The target is a bacterial DNA-binding transcriptional regulator of the PadR family.

Target sequence: MENNDAVQSILSELRRGVIVIAVLSQLKEEQYGYSLLKRLADQGFEMDQGTLYPLLRRLESQGLLQSIWRIEDDAHPRRYYVISSAGTDALVRLMNEWNQIVGTVQKML

Starting nanobody, numbered sequentially along the chain: DVQLVESGGGSVQAGGSLRLSCAASGKTYSLDGMGWFRQAPGKEREGVAAGFLGVDVTYYADSVKGRFTVSLDNAENTVYLQMNSLKPEDTALYYCAAAFEFDGSELRPEDFDYWGQGTQVTVSS

Structure prediction before any mutation:
Amino acid sequence: MENNDAVQSILSELRRGVIVIAVLSQLKEEQYGYSLLKRLADQGFEMDQGTLYPLLRRLESQGLLQSIWRIEDDAHPRRYYVISSAGTDALVRLMNEWNQIVGTVQKML
Amino acid sequence: DVQLVESGGGSVQAGGSLRLSCAASGKTYSLDGMGWFRQAPGKEREGVAAGFLGVDVTYYADSVKGRFTVSLDNAENTVYLQMNSLKPEDTALYYCAAAFEFDGSELRPEDFDYWGQGTQVTVSS
């Protein structure tokens, strides 16, 4: 049944369309990478590290989120991510577009 | 993905020095840490040294402190291991490793996501 592989590929394309919304929505307070993975998974949005970490760095390079290294009391560095003001504005626009797309597609069904 | 390629291994007499290097290629901008592990025949793989690509913090196994120095080149996504005052006990297959998120004060293999094939270091007495 070769159609199952094609369907999985199409599902992956759908998830890529909404992954930015999911990630930015969880960075209203700062998170490190593993805590963000856990928060997304707990809400039913699982992804692997090979998807999340490149996305975080791309969004940072685009100015939509920021990161900072914090050195804990035991000198244990950790990189934290948080949404920027530009990222917050983008999230609002992305949510409006998402809602419009959902409504349009549902009418077509 | 990320590929790791080690170089610099070889044979040396006790007291000698070697410098290992490991270049990362691929989606390297997603990595926070790189380091070195080793495995001697009949022993478990153990952490040697590791550090961060974005902050100047490094960790060493007690057995190599003062003799080995790890350094990282963020621009080249390369980690180096300068090994001085080598002992026969340092004979092992040395592996480069890299991590998306490095929480590595304990130098645990399970904290690393990518691995090289290893380079042999042999120290004769």

All structures and binding effects here come from computation, not measurement.

Problem: What happens when the binder takes Y to F at position 59, F to Y at position 100 and D to P at position 103?

Solution: Predicted affinity rises, and this becomes the running best. In CDR2, F59 lacks the hydroxyl that bonded to the target's A75 backbone and rests on target P77 instead. In CDR3, Y100 keeps the ring's contacts with target Q49, G50 and Y53, while P103 bonds to target H76 through its backbone. No single substitution can take the credit.

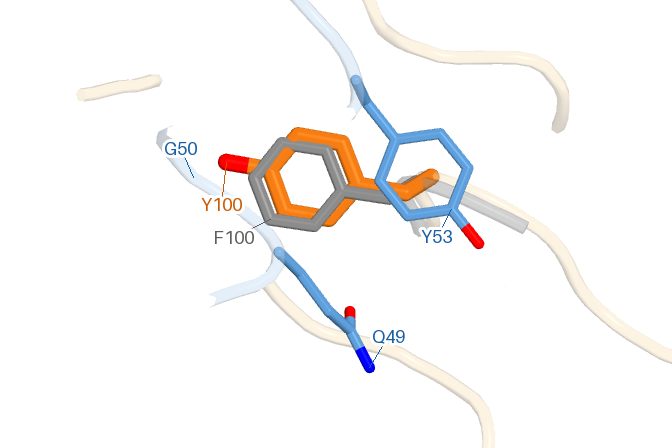
F to Y at position 100 beside target Q49, G50 and Y53, with the old side chain gray, the new one orange and target residues blue. Throughout, dashed lines are the polar contacts of just the one model drawn; only those that persist from model to model count as bonds in the text.

Problem: How does the running best respond to V to R at position 57 and Y to L at position 100?

Solution: Predicted binding is far weaker, so both are dropped. No reliable bound structure emerges. A long, charged arginine may suit target P77 poorly, and leucine lacks the flat ring that lay against target Y53.

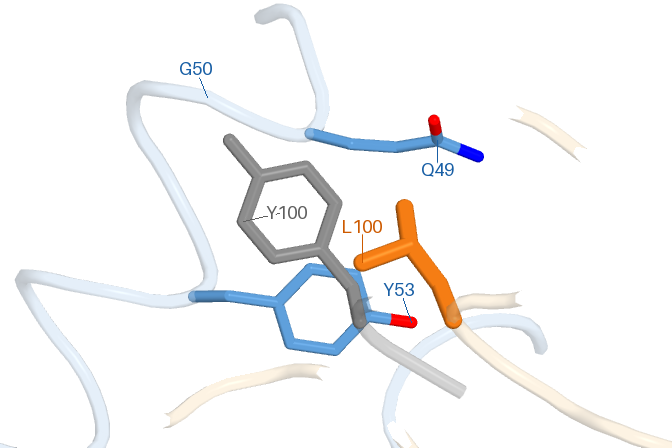
Y to L at position 100, with target Q49, G50 and Y53.

Problem: What follows from F to Y at position 52 and F to I at position 59?

Solution: Predicted affinity holds about level, and the running best stays. The binder's Y52 covers target W69 and P77 as phenylalanine did. I59 leaves target P77 and only grazes H76, suggesting that the lost contact is modest or offset.

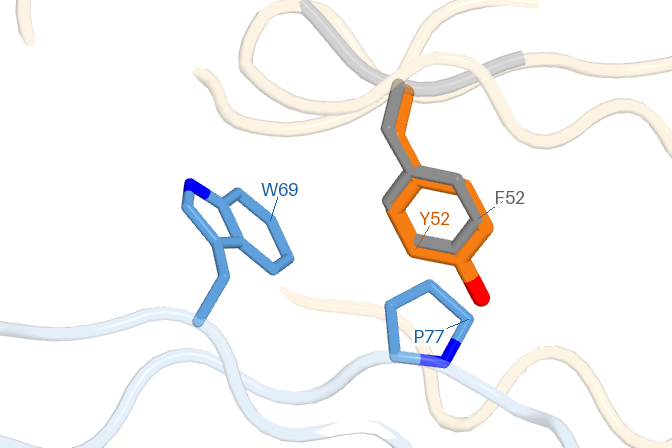
F to Y at position 52, with target W69 and P77.

Problem: Consider L to R at position 31, G to L at position 54, V to M at position 55 and Y to K at position 100. What results?

Solution: The set is predicted to weaken binding greatly and is discarded. The complex cannot be modelled with confidence. Possibly the two new positive charges are unwelcome, particularly at position 31, which bordered target R57. The larger side chains at 54 and 55 might also crowd target W69.

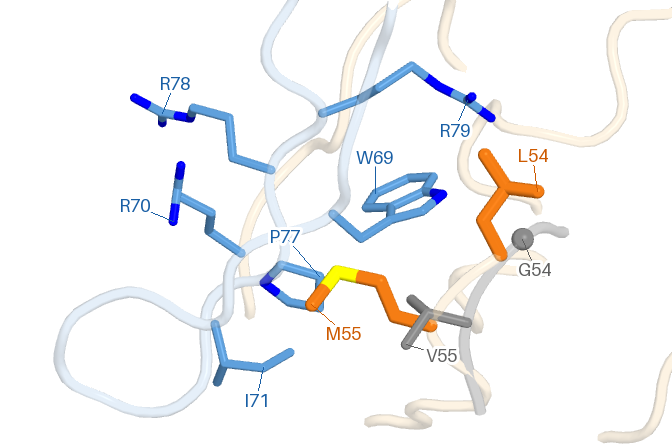
V to M at position 55 and G to L at position 54, overlaid on the earlier pose with target W69, I71, P77 and R79.

Problem: What do S to N at position 30 and F to L at position 59 do?

Solution: This design is expected to be a much weaker binder and is set aside. Its placement is uncertain. The binder's small S30, in CDR1, sat against target Y53 and P54, where asparagine may not fit. Isoleucine was tolerated at 59, which casts more suspicion on position 30 without proving it responsible.

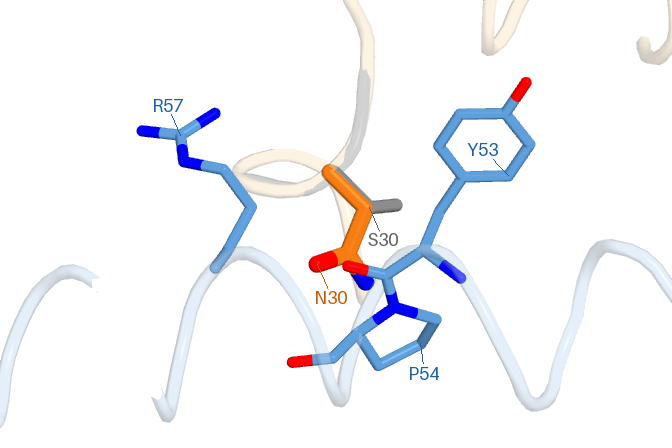
S to N at position 30, with target Y53, P54 and R57.

Problem: How does the binder fare with L to F at position 31, D to L at position 32, G to K at position 54 and S to I at position 105?

Solution: Predicted affinity falls steeply, and none is kept. There is no trustworthy pose, but the binder's D32 formed salt bridges with target R57 and R79, which leucine cannot do. Lysine at 54 may compound the loss by bringing positive charge nearby.

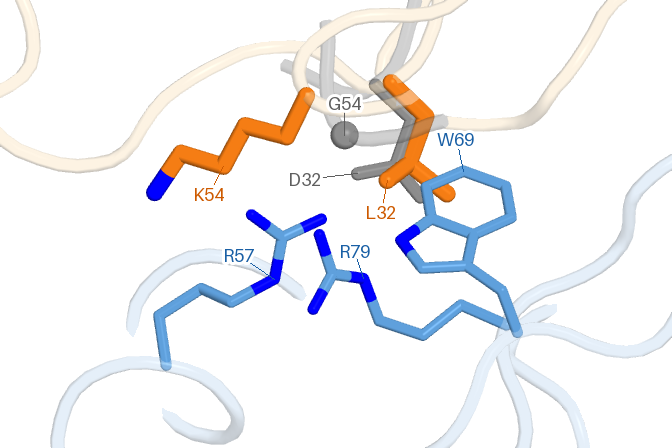
D to L at position 32 and G to K at position 54, overlaid on the earlier pose with target R57, W69 and R79.

Problem: What is the effect of G to E at position 54 with V to I at position 55?

Solution: The pair is predicted to strengthen binding and joins the running best. Glycine only brushed target W69, whereas E54 forms salt bridges with target R57 and R79, a plausible source of the gain. I55 keeps valine's hydrophobic contacts with W69 and P77. Elsewhere, the binder's F102 gains a backbone hydrogen bond to target H76, and P103 meets target Y34.

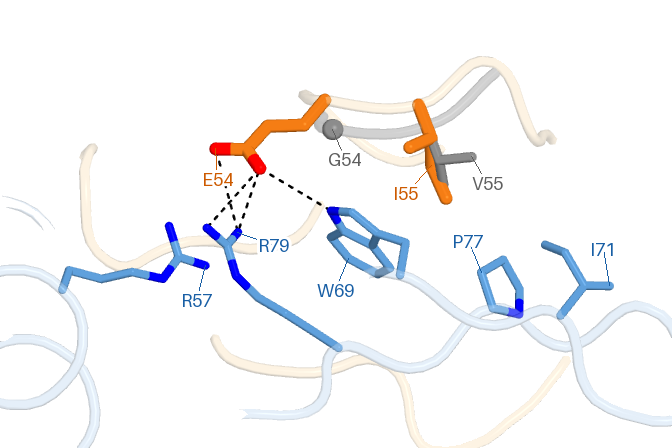
V to I at position 55 and G to E at position 54, with target R57, W69, P77 and R79.

Problem: Where do S to V at position 30 and Y to T at position 100 lead?

Solution: Predicted binding is much weaker, leaving the running best unchanged. No dependable complex is found. Both original residues touched target Y53, so a branched valine may crowd it while the short threonine leaves it uncovered.

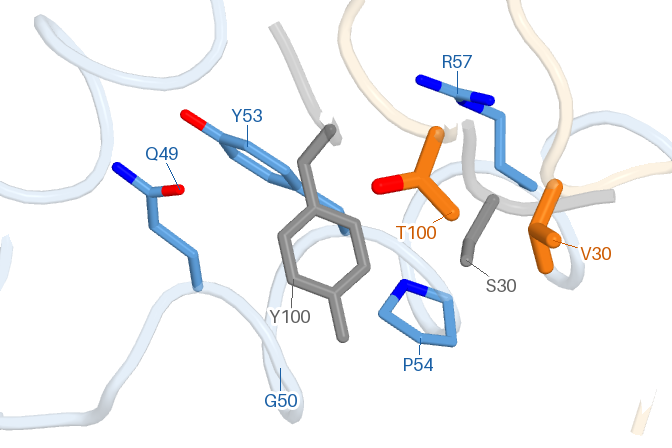
Y to T at position 100 and S to V at position 30, with target Q49, G50, Y53 and P54.

Problem: What comes of F to Y at position 59 and F to L at position 102?

Solution: Predicted binding is stronger, and both carry forward. The binder's F59 had come to skim target A75 and P77, while the restored tyrosine lies against target H76 and hydrogen-bonds to it. L102 preserves the backbone bond to H76, which evidently needs no ring.

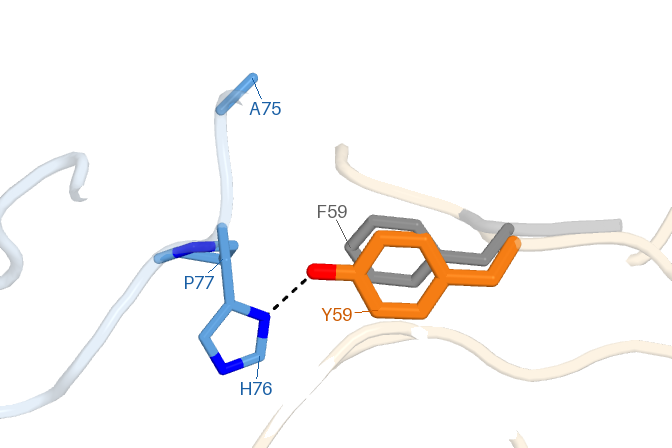
F to Y at position 59, with target A75, H76 and P77.

Problem: Take I to T at position 55, V to M at position 57, Y to S at position 100 and E to I at position 101. What happens?

Solution: Predicted affinity drops sharply, and the set is left behind. The binding geometry is unresolved. The binder's E101 hydrogen-bonded to target Y53 and the backbone of target G33 and Y34, a network that isoleucine's side chain cannot sustain. Threonine and serine also offer less hydrophobic surface than the residues they replace.

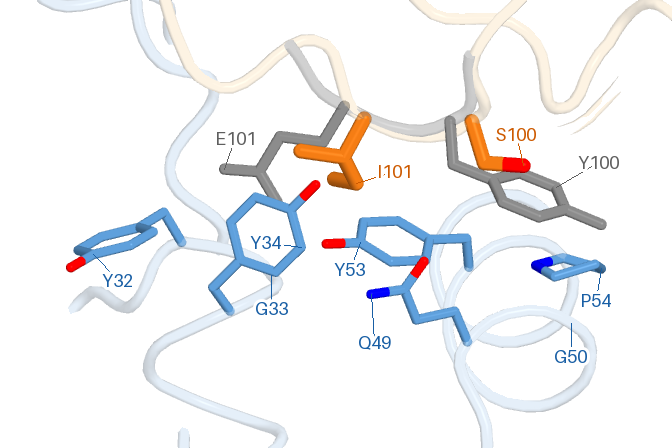
E to I at position 101 and Y to S at position 100, overlaid on the earlier pose with target G33, Y34, Q49 and Y53.

Problem: What about D to Y at position 32 and Y to K at position 100?

Solution: A far weaker binder is expected, and neither substitution stays. With no credible pose, the cause is inferred: the design gives up both an acid facing target R57 and R79 and a ring facing target Y53.

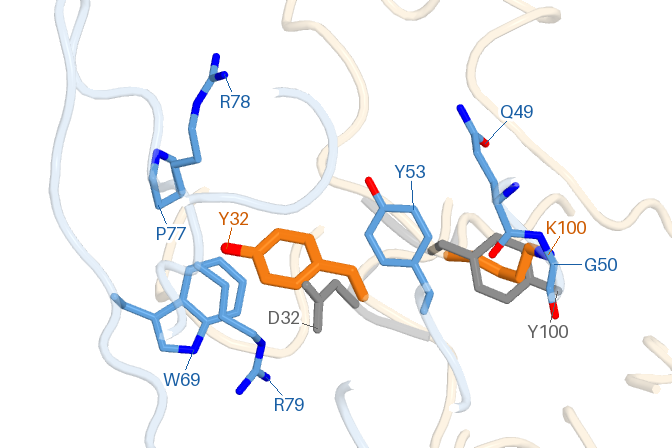
D to Y at position 32 and Y to K at position 100, overlaid on the earlier pose with target Y53, W69 and R79.

Problem: What does D to N at position 113 do alone?

Solution: Predicted affinity rises, giving a new running best. This CDR3 aspartate hardly reached target Q49, but asparagine hydrogen-bonds to it. The substitution itself earns the credit, perhaps because an amide can both donate and accept hydrogen bonds.

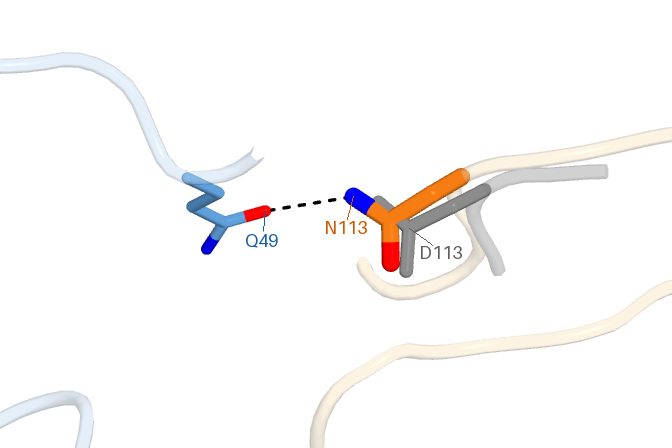
D to N at position 113, with target Q49.

Problem: How do S to A at position 30 and E to K at position 106 compare with the running best?

Solution: Predicted binding is essentially unchanged, and they are not adopted. The binder's A30 sits against target Y53 and P54 as serine did, suggesting that the hydroxyl is dispensable. Neither residue at 106 makes lasting contact, although the binder's E101 loses a salt bridge it had acquired with target R78.

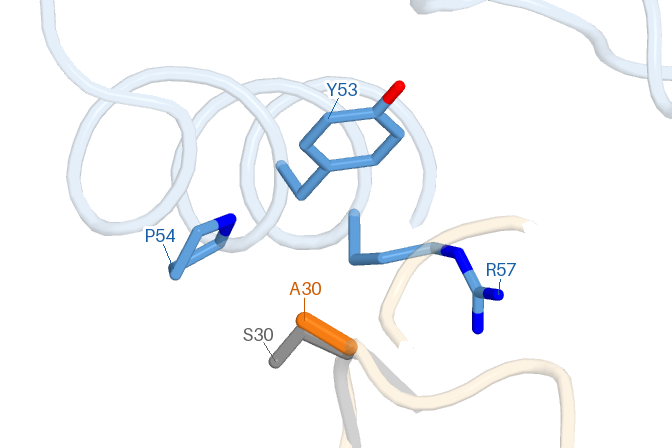
S to A at position 30, with target Y53, P54 and R57.

Problem: What results from Y to H at position 29, F to E at position 52, V to L at position 57 and Y to H at position 100?

Solution: These are predicted to weaken binding markedly and are rejected. The binder's H29 loses target P54, and H100 loses target G50 and P54. E52 leaves target P77 and scarcely meets W69 and H76, though L57 retains P77. The binder's E54 also parts from W69. Replacing three large rings probably costs too much packing.

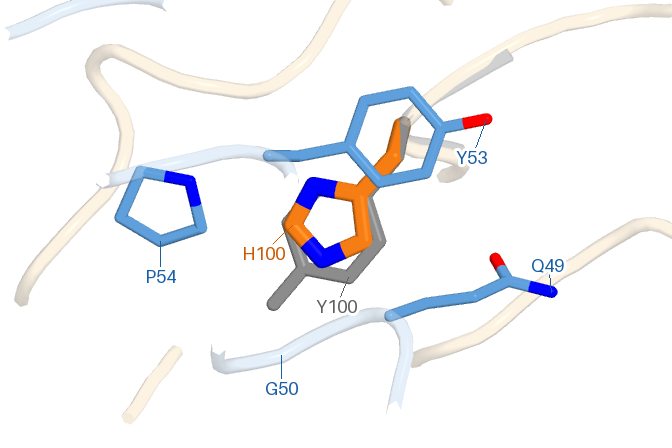
Y to H at position 100, with target Q49, G50, Y53 and P54.

Problem: What is the outcome of Y to L at position 100 with E to T at position 101?

Solution: Predicted affinity falls a long way, so the running best stands. L100 keeps most of tyrosine's partners but loses target G50. T101 merely touches target Y53, giving up the hydrogen bonds to target G33, Y34 and Y53 and the salt bridge to R78. Threonine seems too short for this network, and several neighboring contacts disappear too.

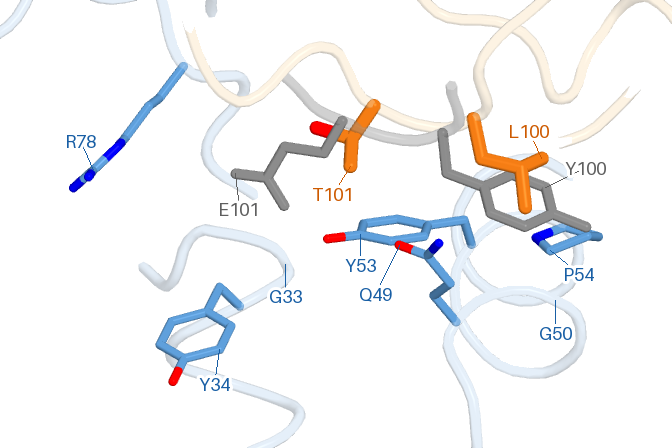
E to T at position 101 and Y to L at position 100, with target G33, Y34, Y53 and R78.

Problem: How does the binder respond to Y to N at position 29, E to R at position 54, L to Y at position 102 and S to N at position 105?

Solution: Predicted binding is far weaker, and all are discarded. The binder's R54 puts positive charge beside target R57 and R79, probably turning attraction into repulsion. N29 loses target P54 and nearly all contact with R57. Y102 loses the bond to target H76, although N105 now rests against that histidine.

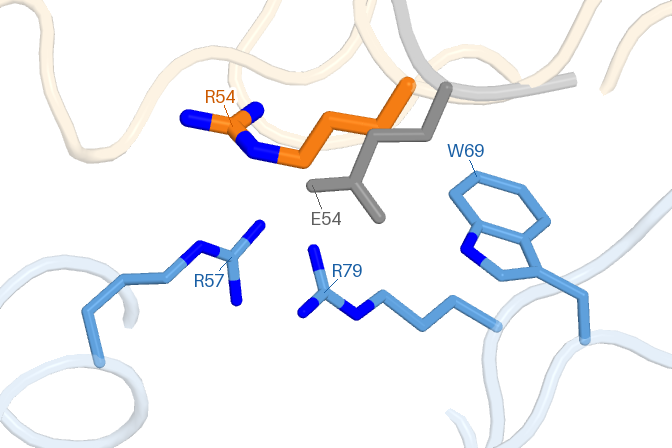
E to R at position 54, with target R57, W69 and R79.

Problem: What follows from S to A at position 30, G to V at position 33, F to Y at position 52 and P to R at position 103?

Solution: This design is expected to be a stronger binder and becomes the running best. A30 keeps target Y53 and P54, Y52 keeps W69 and P77, and R103 keeps Y34, while the binder's V33 makes no steady contact. Several links vanish, including those from binder positions 52 and 59 to target H76 and from 103 to R78. The contacts do not explain the gain.

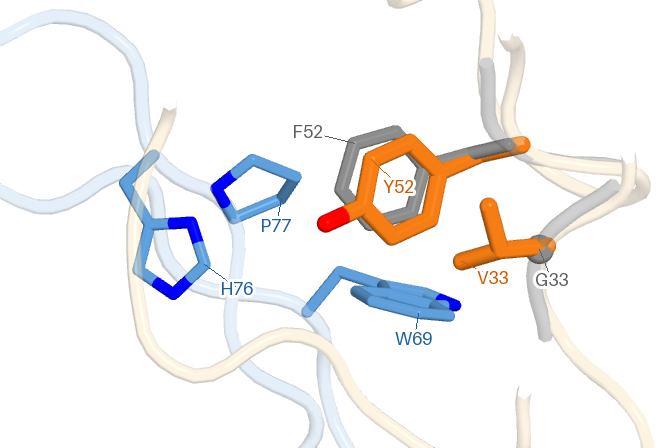
F to Y at position 52 and G to V at position 33, with target W69, H76 and P77.

Problem: What do Y to T at position 29 and L to F at position 102 do?

Solution: Predicted affinity falls, and neither is retained. T29 keeps the backbone bond to target R57 but loses the ring's packing against P54 and R57. The binder's F102 and G104 lose their bonds to target H76. A new bond from Y52 to the target's P77 backbone apparently does not compensate.

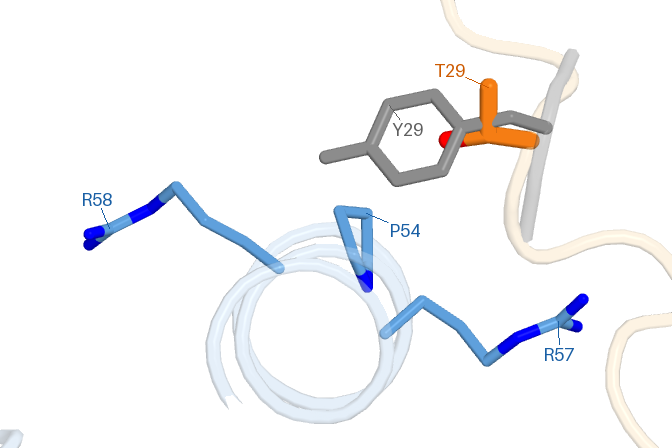
Y to T at position 29, with target P54, R57 and R58.

The best design overall is the one that introduced V33 and R103. Its interface is modelled with confidence, and its predicted binding is far stronger than that of the starting nanobody.

Final sequence: DVQLVESGGGSVQAGGSLRLSCAASGKTYALDVMGWFRQAPGKEREGVAAGYLEIDVTYYADSVKGRFTVSLDNAENTVYLQMNSLKPEDTALYYCAAAYELRGSELRPEDFNYWGQGTQVTVSS

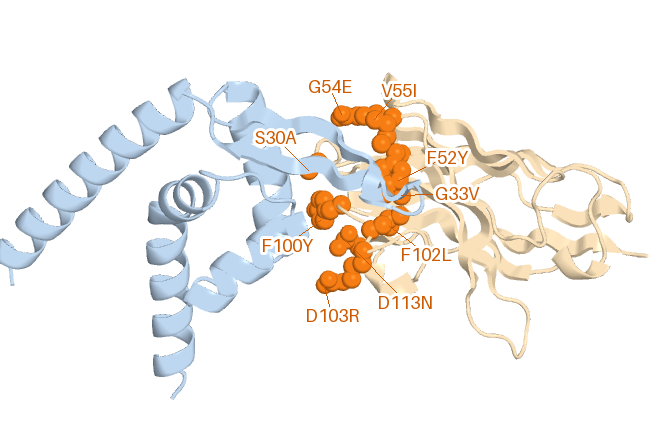
The final complex, with the target pale blue, the binder pale orange and side chains that differ from the start as orange spheres.

Against this target, the predictions favor acids at binder positions 32 and 54, facing target R57 and R79, and glutamate at 101, bonding to target G33, Y34 and Y53. They favor large aromatic rings at 29 and 100, with a small serine or alanine at 30, along the helical surface from target Q49 to R57. Target W69 and P77 suit a ring at 52 and aliphatic side chains at 55 and 57. Asparagine at 113 supplies a partner for target Q49, tyrosine at 59 reaches target A75, and the CDR3 backbone at 102 and 104 holds target H76.

The predictions argue against positive charge at 54, removing the acid at 32 or 101, enlarging position 30, and giving up the large rings at 29, 52 and 100. These warnings come from substitutions made in groups, so the cost of each alone remains uncertain.